Antibody variants against an SH3 beta-barrel fold protein

We start with an antibody Fv, a pair of heavy and light variable domains, that has no settled position on its target in the model. The target is an SH3 beta-barrel fold-containing protein from Xanthocytophaga. Every structure and outcome here is a computed prediction, unconfirmed by experiment.

The target sequence is: MKALSNFRLLVMQKAWNLVKETGITLAQALKDAWALVKLQAVKALMKLGAVLVTFRKVDGTVTTRKATRKMDLIPAEKHPKYPARENEYIWVLPFFDTEKQAWRSLKAENLISFSIL

The starting design is: VH: QVQLVQSGAEVKKPGSSVKVSCKASGYTFSGYAISWVRQAPGQGLEWIGGIIPVFDFTNYNAKFQGRVTITVDKSTTTAYMELSSLRSEDTAVYFCARGKDKLRMDYFAVWGQGTTVTVSS VL: DIQMTQSPSSLSASVGDRVTITCKASQSIEDDLAWYQQKPGKAPKFLIYAASKLASGVPDRFSGSGSGTDFTLTISSLQPEDFATYFCQQSDGGLATFGQGTKLEIK

Here is the predicted structure of the unmutated complex.
């Protein structure tokens, strides 16, 4: 799989654009770019099915949840009220926890890892 | 000195649109969020939406989705908020506000002076 | 949607008094809370962020505390310029919700 080299290029492009446009340090830009690239990858996989996501909670503990944004996997009464919500998130990603049967939010800074089920 | 200067007061008829401008100065425009907040007479603050120019990212309060458009012009360092299908309950003071930290839309650290929009027949 | 509830909605106090205003979130927001001061006819002024950190130029008689769902703004000794309306505000990484406000009036 060529995913690692593709992610490295994408992260570098985003980081340099951030330095150029905003004047933050390259170190900060790389940290932000990696967080955003990882969150976008998770968002894309969640649209296709269930994804195991590991993240840091508010209390500092680490948890893993079975998450999705695929509407077929979400009970109709739990669907979002407003249809345009898909494009409104950058640092935070809402997901449906299939085991808890509830919507939750994932902050980009708290994402540790993810895997396909 | 970071500064946000808004356009002047507007009087509008129901069903029309209004476009309020917010001219920013004293900082790197692309790197900070601009949000819009309104306040009806005698009422509290209501967040409308915001934009992060470097990401071309916008987000809106669901209440206004479909009626509001937030844009920027990077060459003039100006943000715009356009609200359509105006009703009398849209009568309010409209504020623009800049985020505290680069790349984040968390806090409203610097505020414009406000623009009064009155919707009456 | 996260709801922010302030109490009291209004109060009267004298110069020199210690005043406490509370804000309650409908779900945990960690420390992602700000406080703003607003005088009639003026834009809001940024007071406190991250629940307890003072914004630049804010006098140290202002303090904030709390985490999770319950938050407090305290003014240790009221000055004449502190009579205003106070708002709490949370952010969910791109969405914002204000409390309804607490009006602080001179007794």
């Amino acid at each position: 799989m060529k995913a690692l080299s593709n992610f490295r290029l994408l992260v570098m492009q985003k980081a340099w654009n951030l330095v150029k446009e905003t004047g933050i340090t390259l170190a900060q830009a790389l940290k932000d770019a990696w967080a955003l690239v990882k969150l976008q990858a998770v968002k894309a996989l969640m649209k296709l099915g269930a994804v195991l996501v590991t993240f840091r909670k508010v209390d500092g503990t680490v948890t893993t949840r079975k998450a999705t944004r695929k509407m077929d996997l979400i009970p109709a009464e739990k669907h979002p009220k407003y249809p345009a919500r898909e494009n409104e998130y950058i640092w935070v990603l809402p997901f449906f926890d299939t085991e808890k049967q509830a919507w939750r939010s994932l902050k980009a800074e708290n994402l540790i890892s993810f895997s396909i089920l | 000195q970071v500064q946000l200067v808004q356009s002047g007061a507007e009087v509008k008829k129901p069903g029309s649109s209004v476009k309020v401008s917010c001219k920013a100065s004293g900082y790197t425009f692309s790197g900070y969020a601009i949000s819009w907040v309104r306040q009806a007479p005698g009422q509290g603050l209501e967040w409308i939406g915001g934009i992060i120019p470097v990401f071309d990212f916008t987000n809106y309060n669901a209440k206004f989705q479909g009626r509001v458009t937030i844009t920027v012009d990077k060459s003039t360092t100006t943000a715009y908020m356009e609200l359509s299908s105006l009703r009398s309950e849209d009568t309010a003071v409209y504020f623009c506000a800049r985020g505290k930290d680069k790349l984040r839309m968390d806090y409203f650290a610097v505020w414009g002076q406000g623009t009064t929009v009155t919707v009456s027949s | 949607d996260i709801q922010m509830t302030q109490s009291p909605s209004s109060l009267s106090a004298s110069v020199g008094d210690r005043v406490t205003i509370t804000c309650k979130a409908s779900q945990s927001i960690e420390d992602d809370l700000a406080w703003y001061q607003q005088k009639p006819g003026k834009a809001p002024k940024f007071l406190i962020y991250a629940a307890s950190k003072l914004a630049s130029g804010v006098p140290d008689r202002f303090s904030g505390s709390g985490s999770g769902t319950d938050f407090t703004l305290t003014i240790s000794s009221l000055q004449p310029e502190d009579f205003a309306t106070y708002f709490c505000q949370q952010s969910d990484g791109g969405l914002a919700t204000f409390g309804q406000g607490t009006k602080l009036e001179i007794k």

Residues are numbered sequentially along each chain, without an antibody numbering scheme.

We begin with heavy R104I, in CDR-H3, which is predicted to diminish binding. A long, positive side chain becomes a branched hydrophobic one, but neither version is placed reliably enough for contacts to explain the result. The starting design remains our template, the best design so far, on which the next substitution is made.

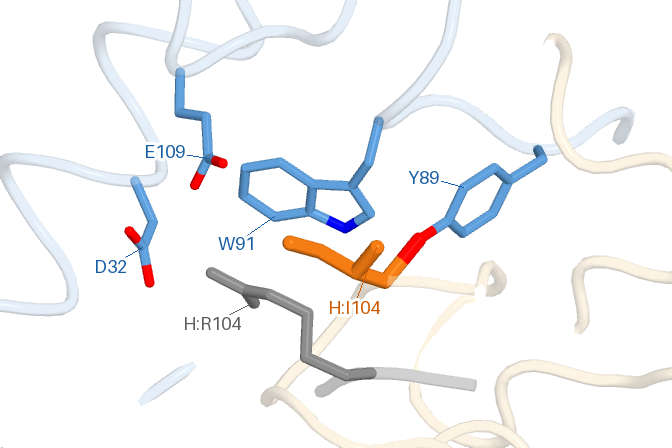
Heavy R104I, with the old side chain in gray, the new one in orange, and target Asp32, Tyr89, Trp91 and Glu109 in blue. Each close-up shows one of several predicted models, with close polar atoms joined by dashes; the text goes by what most predictions agree on, which may be fewer bonds.

Heavy V54L, in CDR-H2, gives a poorer predicted binder. Leucine adds a carbon and moves the branch point outward. With the placement still uncertain, we cannot say what that disturbs, and we keep valine.

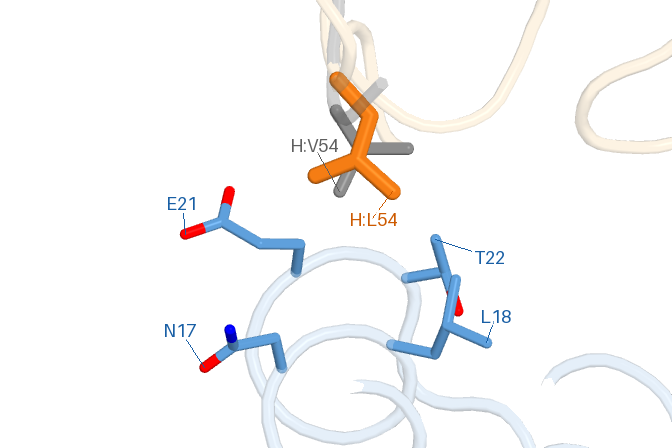
Heavy V54L with target Asn17, Leu18, Glu21 and Thr22.

With heavy R104G, the design is less likely to bind, by the model. Glycine removes the side chain and loosens the backbone, but again there is no dependable interface to interpret. Arginine stays.

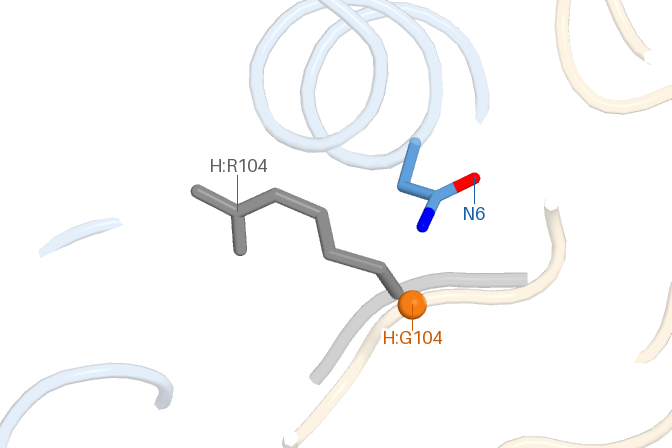
Heavy R104G with target Asn6, the old binder overlaid on the new pose.

Light G93D, in CDR-L3, is predicted to boost binding. The antibody now takes a definite position, with light Asp93 resting against target Trp91. Aspartate offers a contact surface and restricts the backbone more than glycine does, and either could help settle the loop. This design becomes the template.

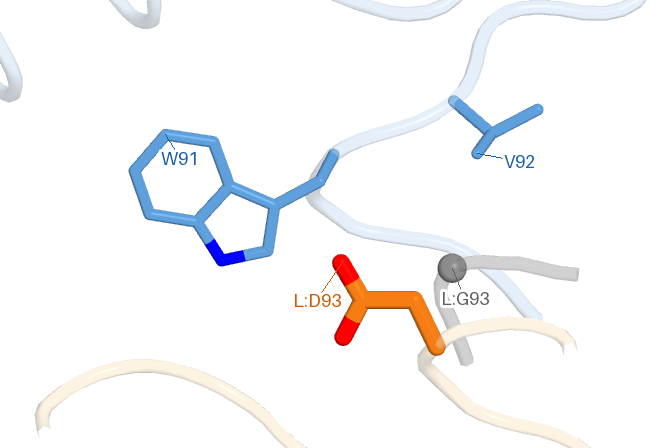
Light G93D with target Trp91 and Val92.

Next door, light D92G leaves predicted binding about the same. The aspartate lies against target Tyr89 and hydrogen bonds to it, whereas glycine uses its backbone to bond to target Ser105. Heavy Asn59 also loses its hold on target Glu88, and light Asp93 leaves target Trp91. The rearranged contacts appear to balance out, so the template stands.

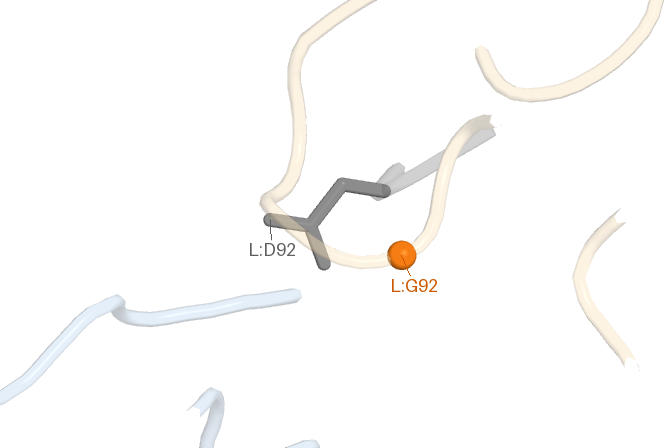
Light D92G, the old binder overlaid on the new pose, with no target residue near enough to draw.

Heavy S30K, in CDR-H1, makes little difference to predicted binding. Serine only grazes target Glu21 and Thr22, on a helix, while lysine leans on Glu21 and forms a salt bridge with it. But heavy Lys74 loses its own bridge to that glutamate. One lysine seems simply to replace another, and we keep serine.

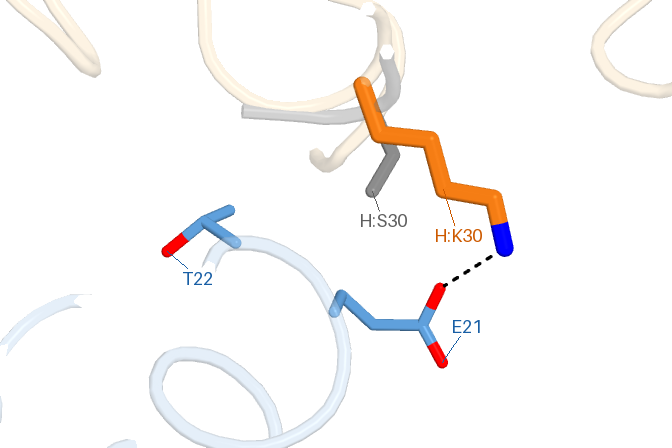
Heavy S30K with target Glu21 and Thr22.

Heavy F57N, in CDR-H2, is predicted to strengthen binding greatly. Phenylalanine lies across Glu88, Tyr89 and Ile90 of a target loop. Asparagine still touches the latter two and adds hydrogen bonds to the backbone of Glu88 and Ile90. An exposed backbone offers polar partners that an amide can satisfy and a phenyl ring cannot, which probably explains the preference.

The surroundings adjust too. Heavy Thr58 bonds to target Asn87, and heavy Met105 meets target Tyr89 through packing and a backbone hydrogen bond. Heavy Asn59 gives up its contacts with target Glu88, and light Glu30 its salt bridge to target Lys107. We carry this design forward.

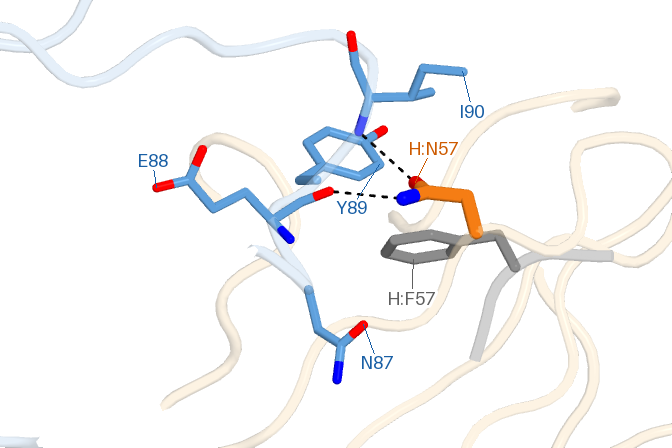
Heavy F57N with target Asn87, Glu88, Tyr89 and Ile90.

Light D92Y yields a better predicted binder. In the current template, the aspartate forms a salt bridge with target Lys107. Tyrosine instead lies along target Arg104 and Ser105, on a strand, and hydrogen bonds with Ser105. Light Asp32 takes over Lys107, light Glu30 pairs with target Arg104, and heavy Asp106 bonds to target Tyr89.

In exchange, heavy Arg104 loses a salt bridge to target Asp32, heavy Asn57 comes off target Tyr89, and light Asp93 comes off target Val92. Glycine also reaches Ser105, on the earlier template, without any benefit, so the ring's packing and the new pairings are the likelier source of the gain. This is our new template.

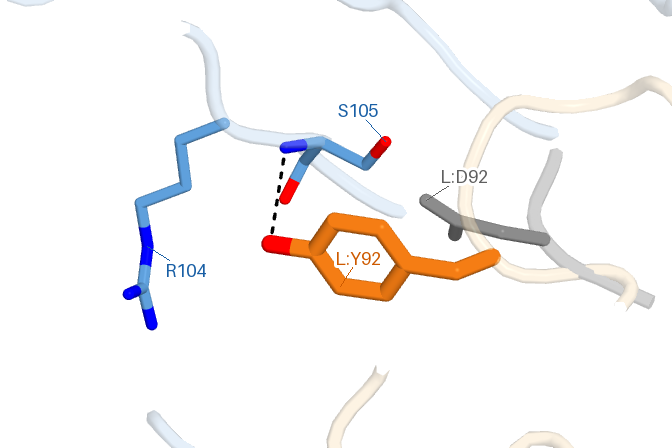
Light D92Y with target Arg104 and Ser105, the old binder overlaid on the new pose.

Heavy M105F, in CDR-H3, is predicted to weaken binding sharply. Methionine nestles against target Tyr89 while its backbone bonds to that residue. Phenylalanine keeps no consistent contact with the target, and the bond from heavy Asp106 to Tyr89 disappears as well. A rigid ring may not fit where a flexible chain does, so methionine stays.

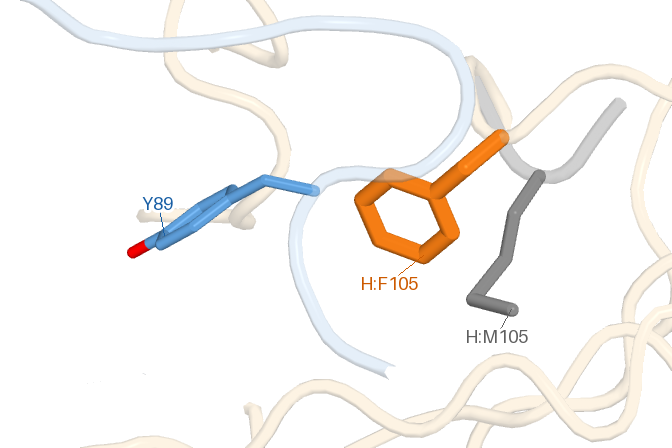
Heavy M105F with target Tyr89.

In CDR-H2, heavy N59L makes the design less likely to bind, by the model. Asparagine here hydrogen bonds to target Arg85 and touches Glu88 and Tyr89. Leucine keeps that packing and extends it to target Asn87, but its side chain cannot hydrogen bond. Heavy Thr58 switches to bonding Asn87 through its backbone, and new bonds link heavy Tyr60 to target Arg85 and heavy Ser30 to target Glu21. These apparently fail to compensate for putting a hydrophobic group against a polar loop. We retain asparagine.

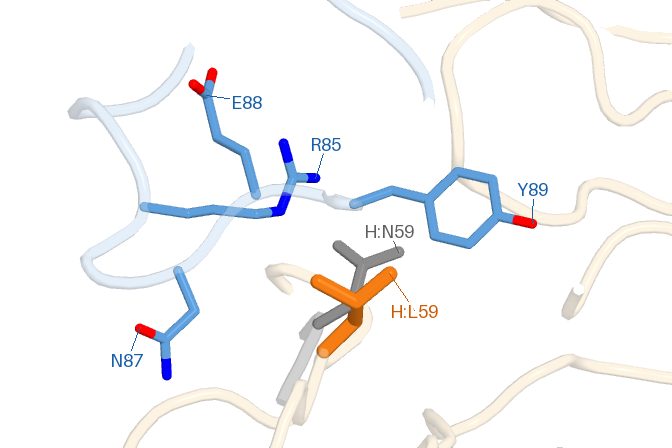
Heavy N59L with target Arg85, Asn87, Glu88 and Tyr89.

Heavy S30N leaves predicted binding essentially unchanged. Serine now rests on target Glu21, and asparagine keeps that contact while adding a hydrogen bond. Such a bond may be worth little if water can serve the glutamate equally well. The template is unchanged.

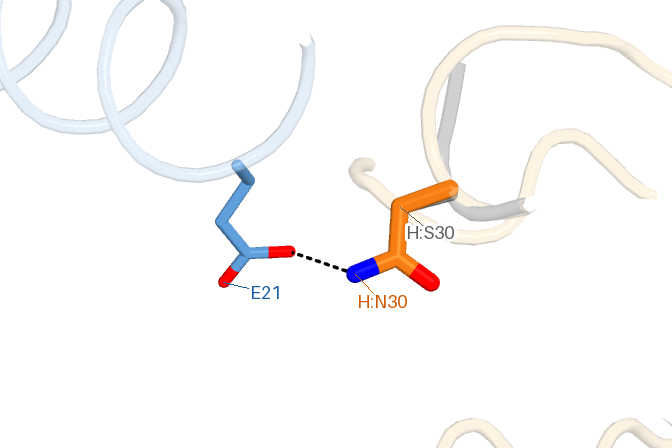
Heavy S30N with target Glu21.

Heavy R104W produces a far poorer predicted binder. Like arginine, tryptophan sits against target Trp91, and it also reaches target Glu109, but heavy Asp106 loses its bond to target Tyr89. Given that isoleucine and glycine also fare worse, this position may need arginine's charge or flexible reach to keep CDR-H3 in place. We set the substitution aside.

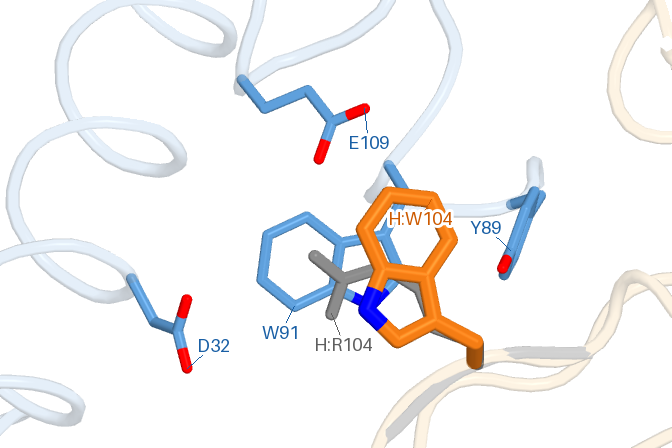
Heavy R104W with target Asp32, Tyr89, Trp91 and Glu109.

Heavy D106R, a charge reversal in the same loop, is predicted to diminish binding. Aspartate's bond to target Tyr89 goes, and arginine brings a positive charge close to target Lys107, where repulsion is likely. CDR-H2 gains contacts around target Asn87 and Glu88, but heavy Ile52 leaves Tyr89, heavy Asn57 loses its bond to target Ile90, and heavy Thr58 its bond to Asn87. Aspartate stays.

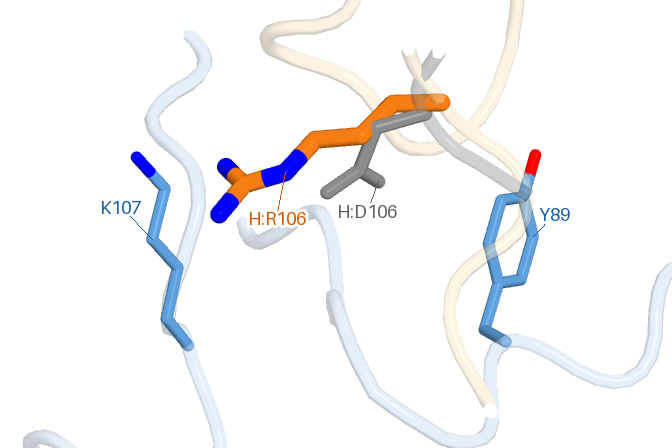
Heavy D106R with target Tyr89 and Lys107.

Heavy R104I, now made on the current template, is predicted to weaken binding severely. Arginine lies against target Trp91, whereas with isoleucine the model can no longer place the antibody reliably. The direction matches what we see on the starting design, though that contact alone does not explain so large a loss. We keep arginine.

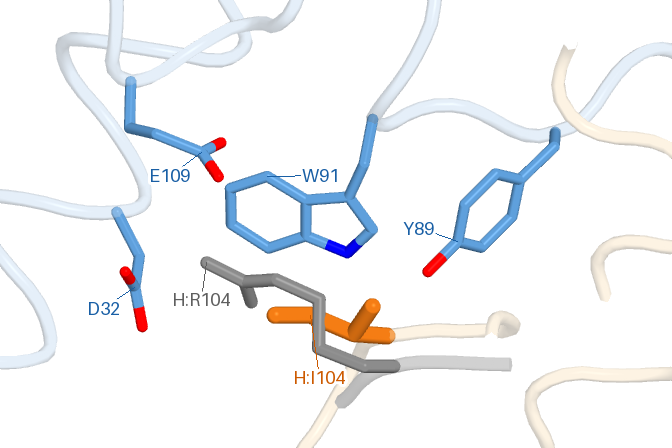
Heavy R104I overlaid on the earlier design's pose, with target Asp32, Tyr89, Trp91 and Glu109.

Light L95Q, in CDR-L3, is about as likely to bind as the template, by the model. Leucine and glutamine both rest against target Arg85, suggesting that this contact accepts either a hydrophobic or a polar side chain of similar size. Leucine remains.

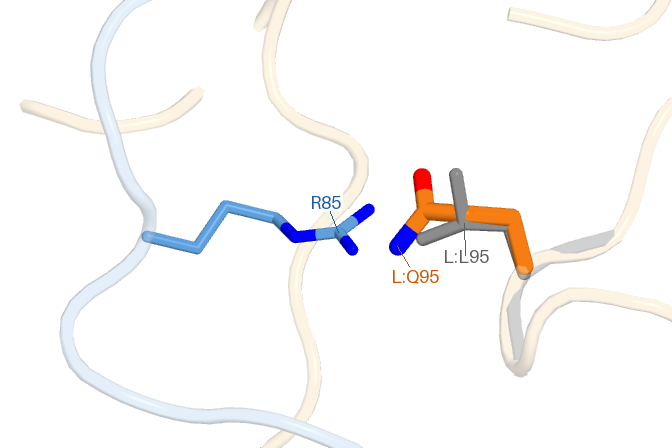
Light L95Q with target Arg85.

The best design of the series therefore carries heavy F57N and light D92Y/G93D. It is a far better predicted binder than the start, with a confidently modelled interface.

Its sequence is: VH: QVQLVQSGAEVKKPGSSVKVSCKASGYTFSGYAISWVRQAPGQGLEWIGGIIPVFDNTNYNAKFQGRVTITVDKSTTTAYMELSSLRSEDTAVYFCARGKDKLRMDYFAVWGQGTTVTVSS VL: DIQMTQSPSSLSASVGDRVTITCKASQSIEDDLAWYQQKPGKAPKFLIYAASKLASGVPDRFSGSGSGTDFTLTISSLQPEDFATYFCQQSYDGLATFGQGTKLEIK

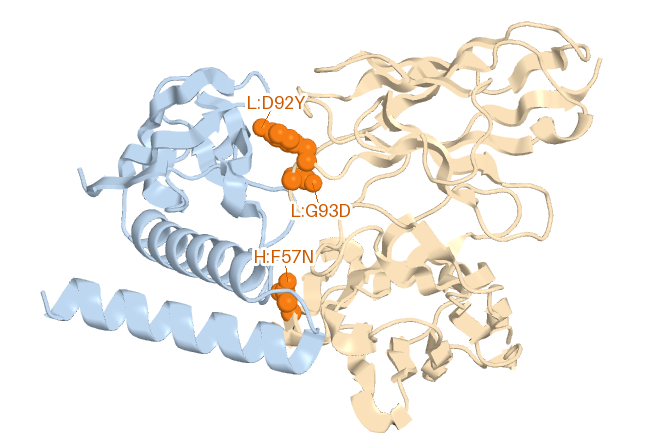
The whole final complex, with the target in pale blue, the binder in pale orange, and the side chains changed by heavy F57N and light D92Y/G93D as orange spheres.

So what does this target want from a binder? The predictions favor polar partners for its loop from Arg85 to Trp91: asparagine at heavy 57 to bond the backbone, asparagine at heavy 59, and heavy Thr58 between them. Around target Tyr89 and Trp91, they favor arginine at heavy 104, flexible methionine at heavy 105 and aspartate at heavy 106. Hydrophobic heavy Val54, Phe55 and Leu103 cover the patch around target Leu18, although only the valine is varied here.

On the light chain, the predictions favor aspartate over glycine at 93 and tyrosine at 92 against the target strand, with acidic light Glu30 and Asp32 facing target Arg104 and Lys107. Heavy 30 and light 95 tolerate the alternatives tried. The things to avoid, by the model, are aromatic rings at heavy 57, 104 and 105, isoleucine or glycine at heavy 104, leucine at heavy 54 or 59, and a positive charge at heavy 106 beside target Lys107.